# Minibinder design review: the Bacillus skin element repressor

The target is the Xre-family skin element transcriptional repressor of the yqaF-yqaN operon, from Bacillus.

Target sequence: MFPDNLKKIRKEKKLTQQYMADKLGISRPAYTAYELGKREPDHNTLIAISNILDVSIDFLLKGRNSIDEQTSRILNDPETLIASRDGEITEEEARELLELILKKGFGKKD

Starting binder: SMSDEDFAAKILRSVLIAARPGASLKEREAIHKDLEKEVKNHGPLKEVFEAVAKFFSRLKEAGGDSVSRKDIRKAFRELIKDLQ

Here is the predicted structure of the unmutated complex.
């Protein structure tokens, strides 16, 4: 869902709502309305947001699937980053483990 | 109520934190104990819990407080194999 995806991506990039508002040339409350789902950006505003956040419009609108999204978040967390930093645990291996836990622990709940 | 995906992500996160090179034996045991509480409350995860328990045991046997990077990677790959 776009408002949730927007909020998640901004927080992952460690940017404030004020920073986004300034870069877009709008007020902070107007920007916050996008993240709350009270206001929908037009096409030009979506392009501007995607450029500020350095992500594709498709990623901004659709997000990643649940597995990719959770794997990326886990691997970007400071506490887990050390385990992957030196190449001991790759992103592909972490994703594989998550998929296996879901299959073995919960069956094929897609 | 935690979703299946959120719970699986918690297991992965716990394994990765326990796998970091600087993790002490006390830290890994605390993480494992916390996971045991979650598994007990989450129904039939027997195979996953058994594989995760072997992972923690392999790290303990490999070096306790001073597990090498090779042994960390080996334990993680064996965890993947146990769940395949």
């Amino acid at each position: 869902m776009f408002p949730d995806n927007l909020k998640k991506i901004r927080k992952e990039k460690k940017l404030t709502q004020q920073y986004m508002a300034d870069k877009l040339g709008i007020s902070r409350p107007a920007y916050t309305a996008y993240e709350l789902g009270k206001r929908e950006p037009d096409h030009n505003t979506l392009i501007a947001i995607s450029n500020i956040l350095d992500v594709s419009i498709d990623f901004l609108l659709k997000g990643r699937n649940s597995i990719d999204e959770q794997t990326s978040r886990i691997l970007n967390d400071p506490e887990t980053l050390i385990a992957s930093r030196d190449g001991e645990i790759t992103e592909e291996e972490a994703r594989e483990l998550l998929e296996l836990i879901l299959k073995k622990g919960f069956g094929k709940k897609d | 109520s935690m979703s299946d995906e959120d719970f699986a992500a918690k297991i992965l996160r716990s394994v990765l934190i326990a796998a970091r090179p600087g993790a002490s034996l006390k830290e890994r045991e605390a993480i494992h104990k916390d996971l045991e509480k979650e598994v007990k409350n989450h129904g039939p995860l027997k195979e996953v819990f058994e594989a995760v328990a072997k992972f923690f045991s392999r790290l303990k046997e490999a070096g306790g407080d001073s597990v090498s990077r090779k042994d960390i990677r080996k334990a993680f790959r064996e965890l993947i194999k146990d769940l395949q």

All structures and outcomes here are model predictions, plausible but never measured.

## R20N, F76L, R77L

Together, R20N, F76L and R77L leave predicted affinity about level. On binder helix 4, F76 rests against target I89, E93 and L97, whereas leucine meets target E88 instead. R77L removes a salt bridge to target E93, and binder loop position 20 stays peripheral. New packing elsewhere may compensate. The starting binder remains the working design.

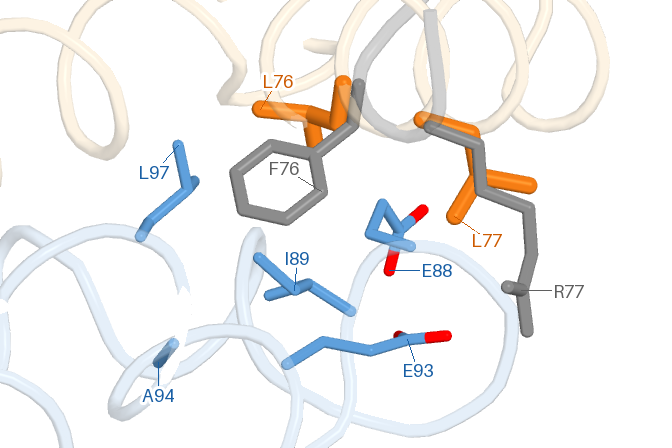
F76L and R77L by target E88, I89, E93 and L97, with old side chains gray, new ones orange and target residues blue. Each close-up shows one of several predicted models, with close polar atoms joined by dashes; the text counts only contacts that most of the models share.

## R13K, L16W, L83E

Predicted binding hardly changes with R13K, L16W and L83E, which are not kept. On binder helix 1, K13 still pairs with target D77 but not E79, while bulky W16 extends to target L75, S84, E91 and A94. Binder E83 adds a salt bridge to target K104. Lost packing at binder F7 and A8 may cancel the gains.

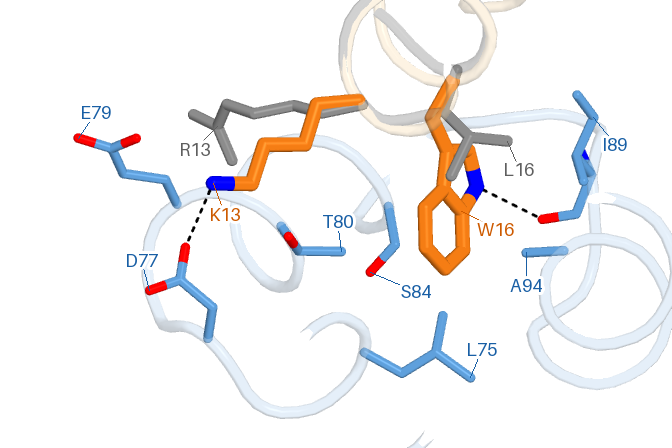
L16W and R13K, overlaid near target D77, E79, T80 and I89.

## L45V, R73T

The L45V, R73T candidate roughly matches the working design in silico and is set aside. The binder's loop valine gains a backbone hydrogen bond to target G105. This may offset the short threonine's loss of arginine's bonds to target E93 and the G87 and E88 backbone.

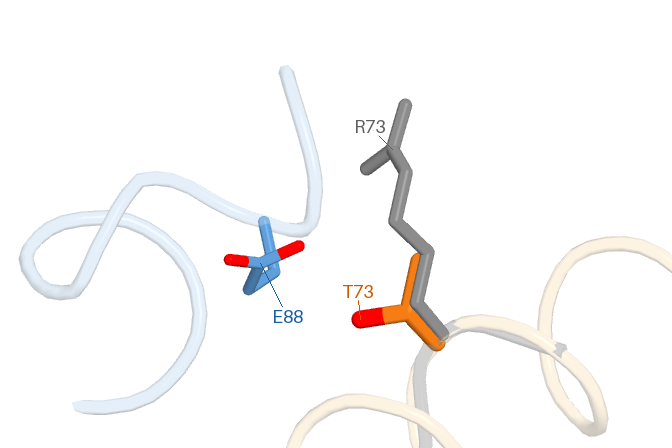
R73T, overlaid beside target E88.

## R73F, F76W, L83W

Predicted affinity is lower with R73F, F76W and L83W, so they are dropped. No reliable pose emerges to explain why. Phenylalanine cannot retain the salt bridge to target E93, and the tryptophans might crowd target L97 and L100.

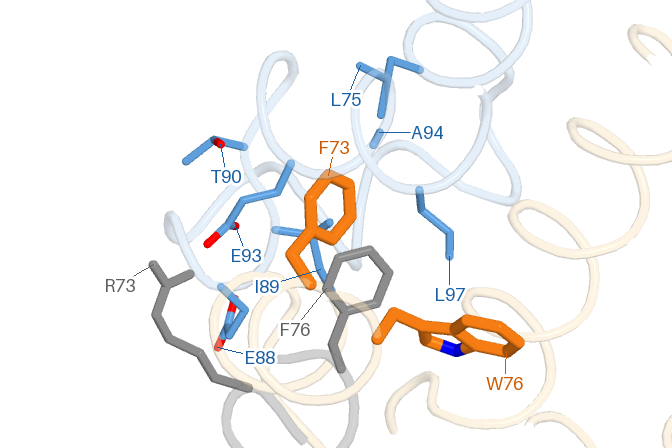
F76W and R73F, laid onto the earlier pose near target E88, I89, E93 and L97.

## R69V, F76Y, L83R

R69V, F76Y and L83R are expected to reduce affinity sharply and are rejected. The pose is too uncertain to assign a cause. Valine cannot replace arginine's salt bridges to target D86 and E88, and L83R puts a charge where leucine covered target L100.

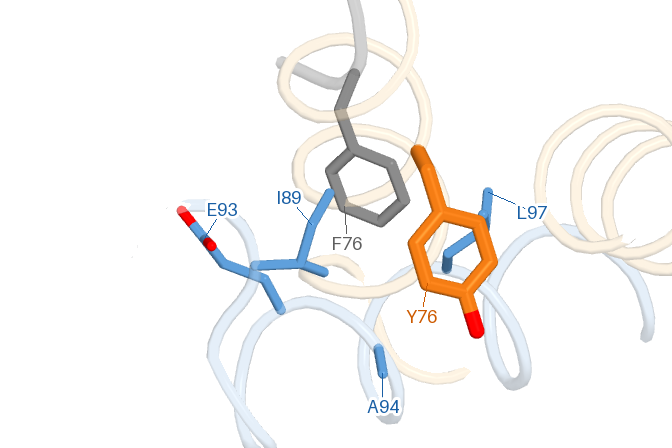
F76Y, laid onto the earlier pose near target I89, E93 and L97.

## R13H, R73K

With R13H and R73K, the modelled interaction holds steady, and neither is adopted. Histidine trades salt bridges with target D77 and E79 for packing against I74 and T80. Lysine preserves arginine's links to target E93 and the E88 backbone, suggesting it is an adequate substitute.

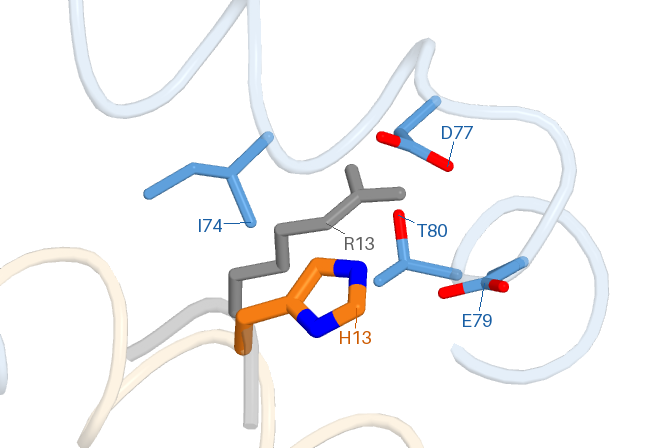
R13H among target I74, D77, E79 and T80.

## E5S, E47R, R73G

E5S, E47R and R73G make little difference to predicted affinity and are left behind. Binder position 5 stays marginal, R47 replaces attraction to target K104 with a like charge, and binder G73 forfeits the bridge to target E93. These charge pairs appear dispensable here.

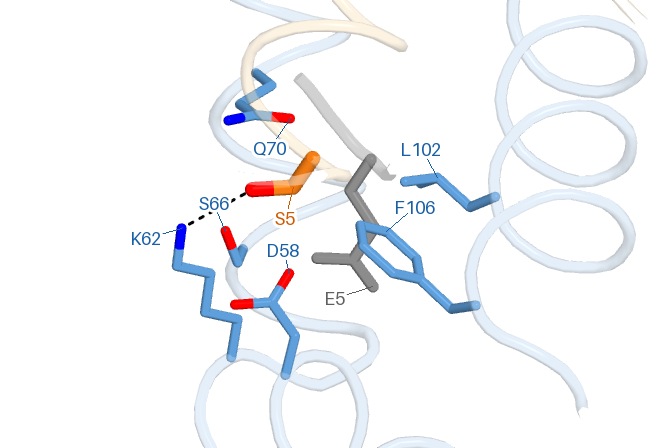
E5S near target Q70, L102 and F106.

## L45F, S57K, R73K

The candidate with L45F, S57K and R73K outperforms the working design in silico and replaces it. Binder loop residue 45 moves from target G105 and F106 to I101 and G105, a nonpolar surface suited to a ring. Binder K57 makes no lasting contact, and K73 keeps the bridge to target E93. Since R73K already appeared in a neutral candidate, L45F is a plausible contributor, though not isolated.

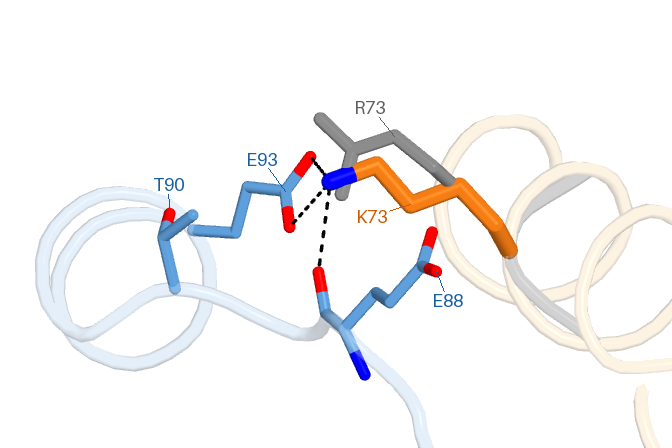
R73K, overlaid near target E88, T90 and E93.

## A8W, A19W, I80H

Predicted binding is much weaker with A8W, A19W and I80H, and all are discarded. Without a dependable pose, the reasons are speculative. Tryptophans may not fit where alanines faced target L102 and I89, and polar histidine may suit target L97 and L100 less well than isoleucine.

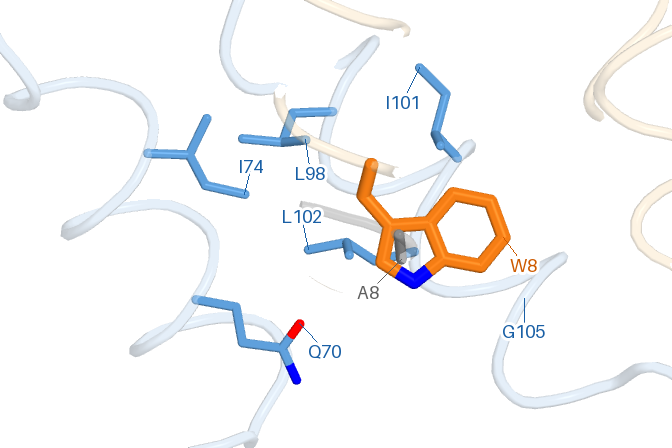
A8W near target L98, I101 and L102.

## F45L, K73Y

The modelled interaction gets weaker with F45L and K73Y, so the working design stands. Leucine gives up target I101 for F106, and tyrosine exchanges the salt bridge to target E93 for a hydrogen bond. Earlier candidates tolerated losing that bridge, which points tentatively to binder F45, although an aromatic at binder 73 could also be costly.

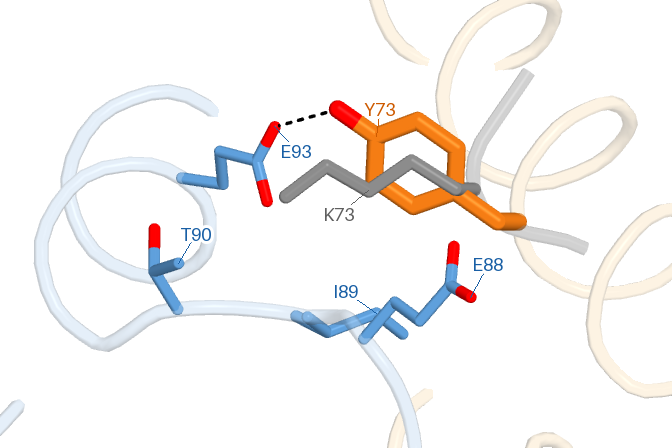
K73Y beside target E88 and E93.

## A8R, R13Y

The A8R, R13Y pair underperforms in silico and is not retained. Arginine adds contacts with target Q70 and I101 but brings charge beside nonpolar L102. Tyrosine lies against target E79 and T80, sacrificing the bridges to D77 and E79. The neutral R13H candidate lost those too, so their loss alone is an incomplete explanation.

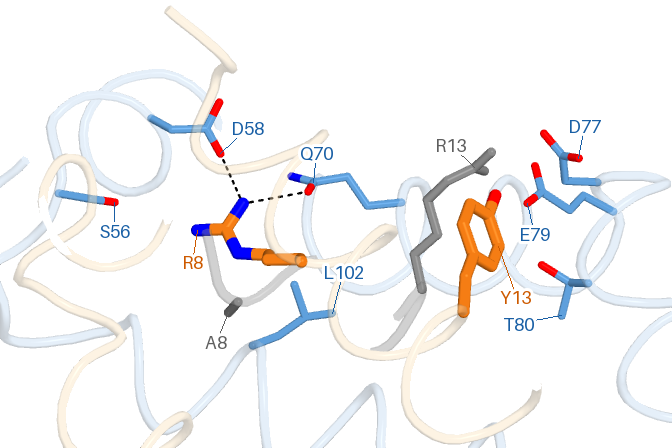
A8R and R13Y near target Q70, D77, E79, T80 and L102.

## E5D, R77F

Predicted affinity is much higher with E5D and R77F, and both join the working design. On binder helix 4, R77 had only grazed target E93, whereas phenylalanine settles against it. The shorter binder D5 releases hydrogen bonds to target S56, S66 and Q70, while binder A19 and R20 gain bonds to the target backbone at E88 and R85. Helix 1 may therefore seat better, but neither mutation can be credited alone.

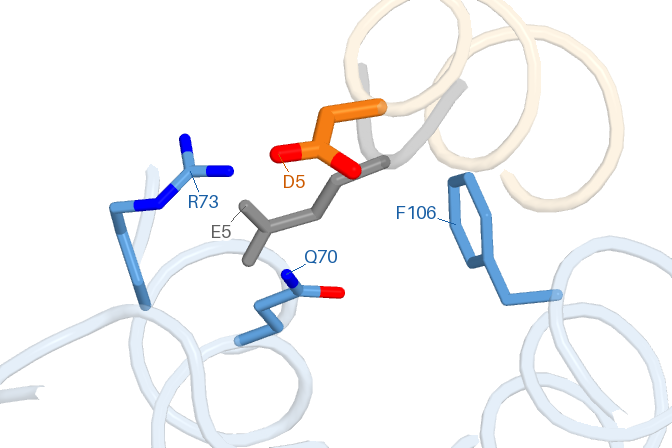
E5D, overlaid near target Q70, R73 and F106.

## D5E, A19L, P44D

D5E, A19L and P44D make predicted binding far weaker and are rejected. Binder L19 still touches target I89 but loses alanine's backbone bond to E88. Binder D44 lacks proline's packing against target G105 and K109. Either loss could matter, while binder position 5 remains only loosely engaged.

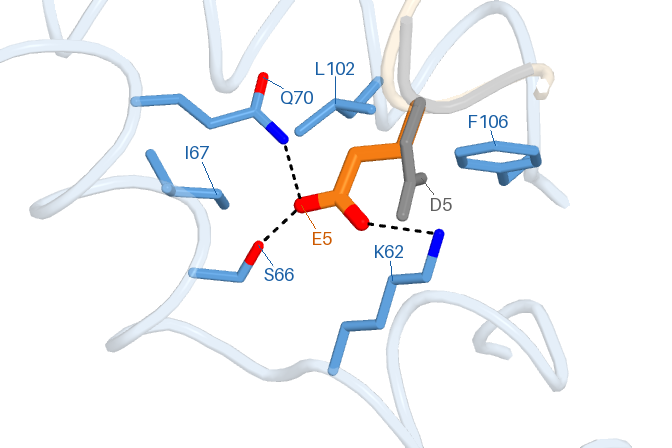
D5E, overlaid near target Q70, L102 and F106.

## I17K, F76Y

Expected affinity is essentially unchanged by I17K and F76Y, which are not carried forward. Lysine retains contact with target A83. Tyrosine keeps the ring against target I89, E93 and L97 and adds a hydrogen bond to the E93 backbone, though binder F77 loses its packing. This suggests F76Y alone did not cause the earlier steep drop.

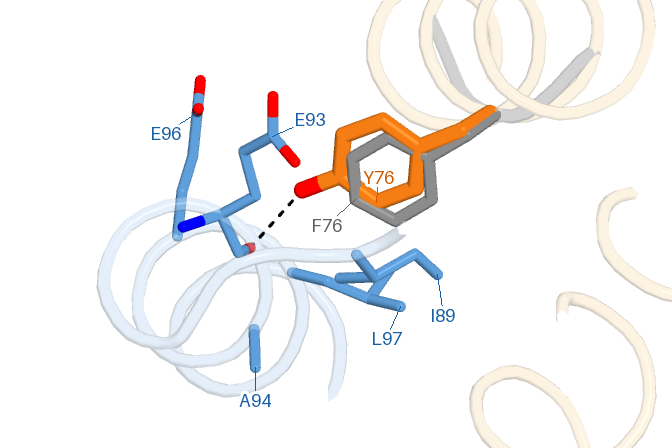
F76Y, overlaid among target I89, E93 and L97.

## A9E, L12E

A9E and L12E are expected to reduce affinity greatly, and neither is kept. Binder position 9 loses target I74, binder position 12 loses target A94, and the pose shifts. Binder E12 still faces target L97 and L98, where burying a carboxylate is probably expensive.

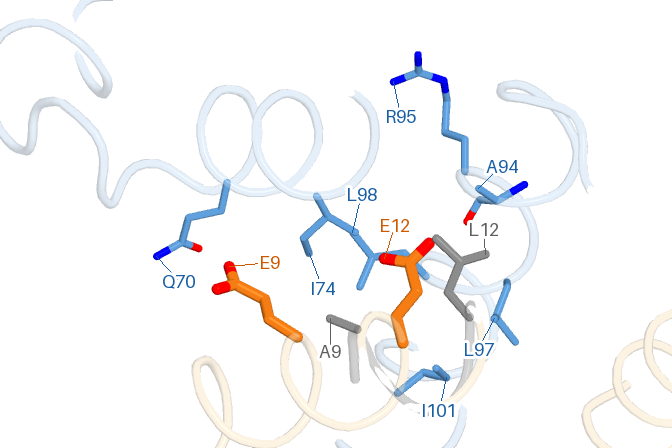
L12E and A9E near target I74, A94, L97 and L98.

## A8L, L12P

The modelled interaction gets much weaker with A8L and L12P, leaving the working design intact. Leucine at binder 8 gains packing around target I101 and L102, but proline loses target A94 and L97. Lacking a backbone NH, it probably also distorts binder helix 1.

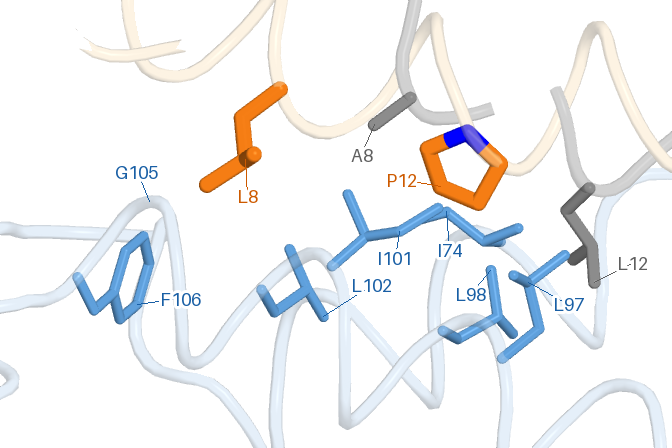
L12P and A8L near target L97, L98, I101 and L102.

## E5D, L45F, S57K, R73K, R77F

The best design carries these five mutations, and its predicted affinity is far higher than the starting binder's.

Final binder: SMSDDDFAAKILRSVLIAARPGASLKEREAIHKDLEKEVKNHGPFKEVFEAVAKFFKRLKEAGGDSVSRKDIKKAFFELIKDLQ

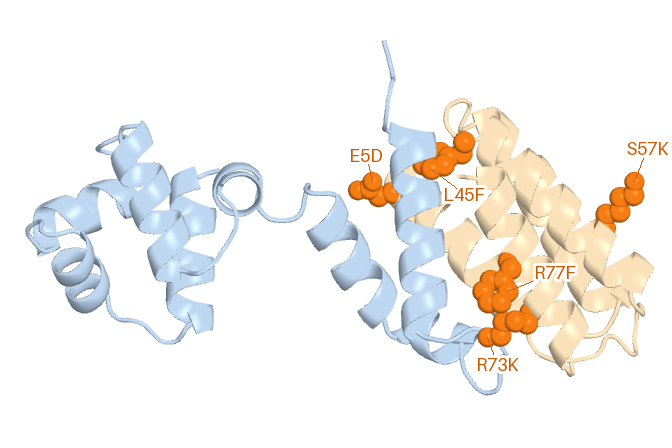
The final complex, with the target pale blue, the binder pale orange and side chains that differ from the start as orange spheres.

The predictions favor nonpolar coverage of target I89, L97, L98, L100 and I101, supplied by binder I11, L12, L16, V48, F76, I80 and L83. Phenylalanines at binder 45 and 77 and aspartate at 5 accompany the gains, though none was tested alone. Binder 76 also accepts tyrosine, while small A19 and loop P44 appear worth preserving.

Around this core, binder R13, R69 and K73 complement the acidic target residues D77, E79, E88 and E93, but individual salt bridges seem replaceable. The predictions disfavor combinations that put charge or proline at binder 12, enlarge the alanines at binder 8 or 19, or place an aromatic at binder 73.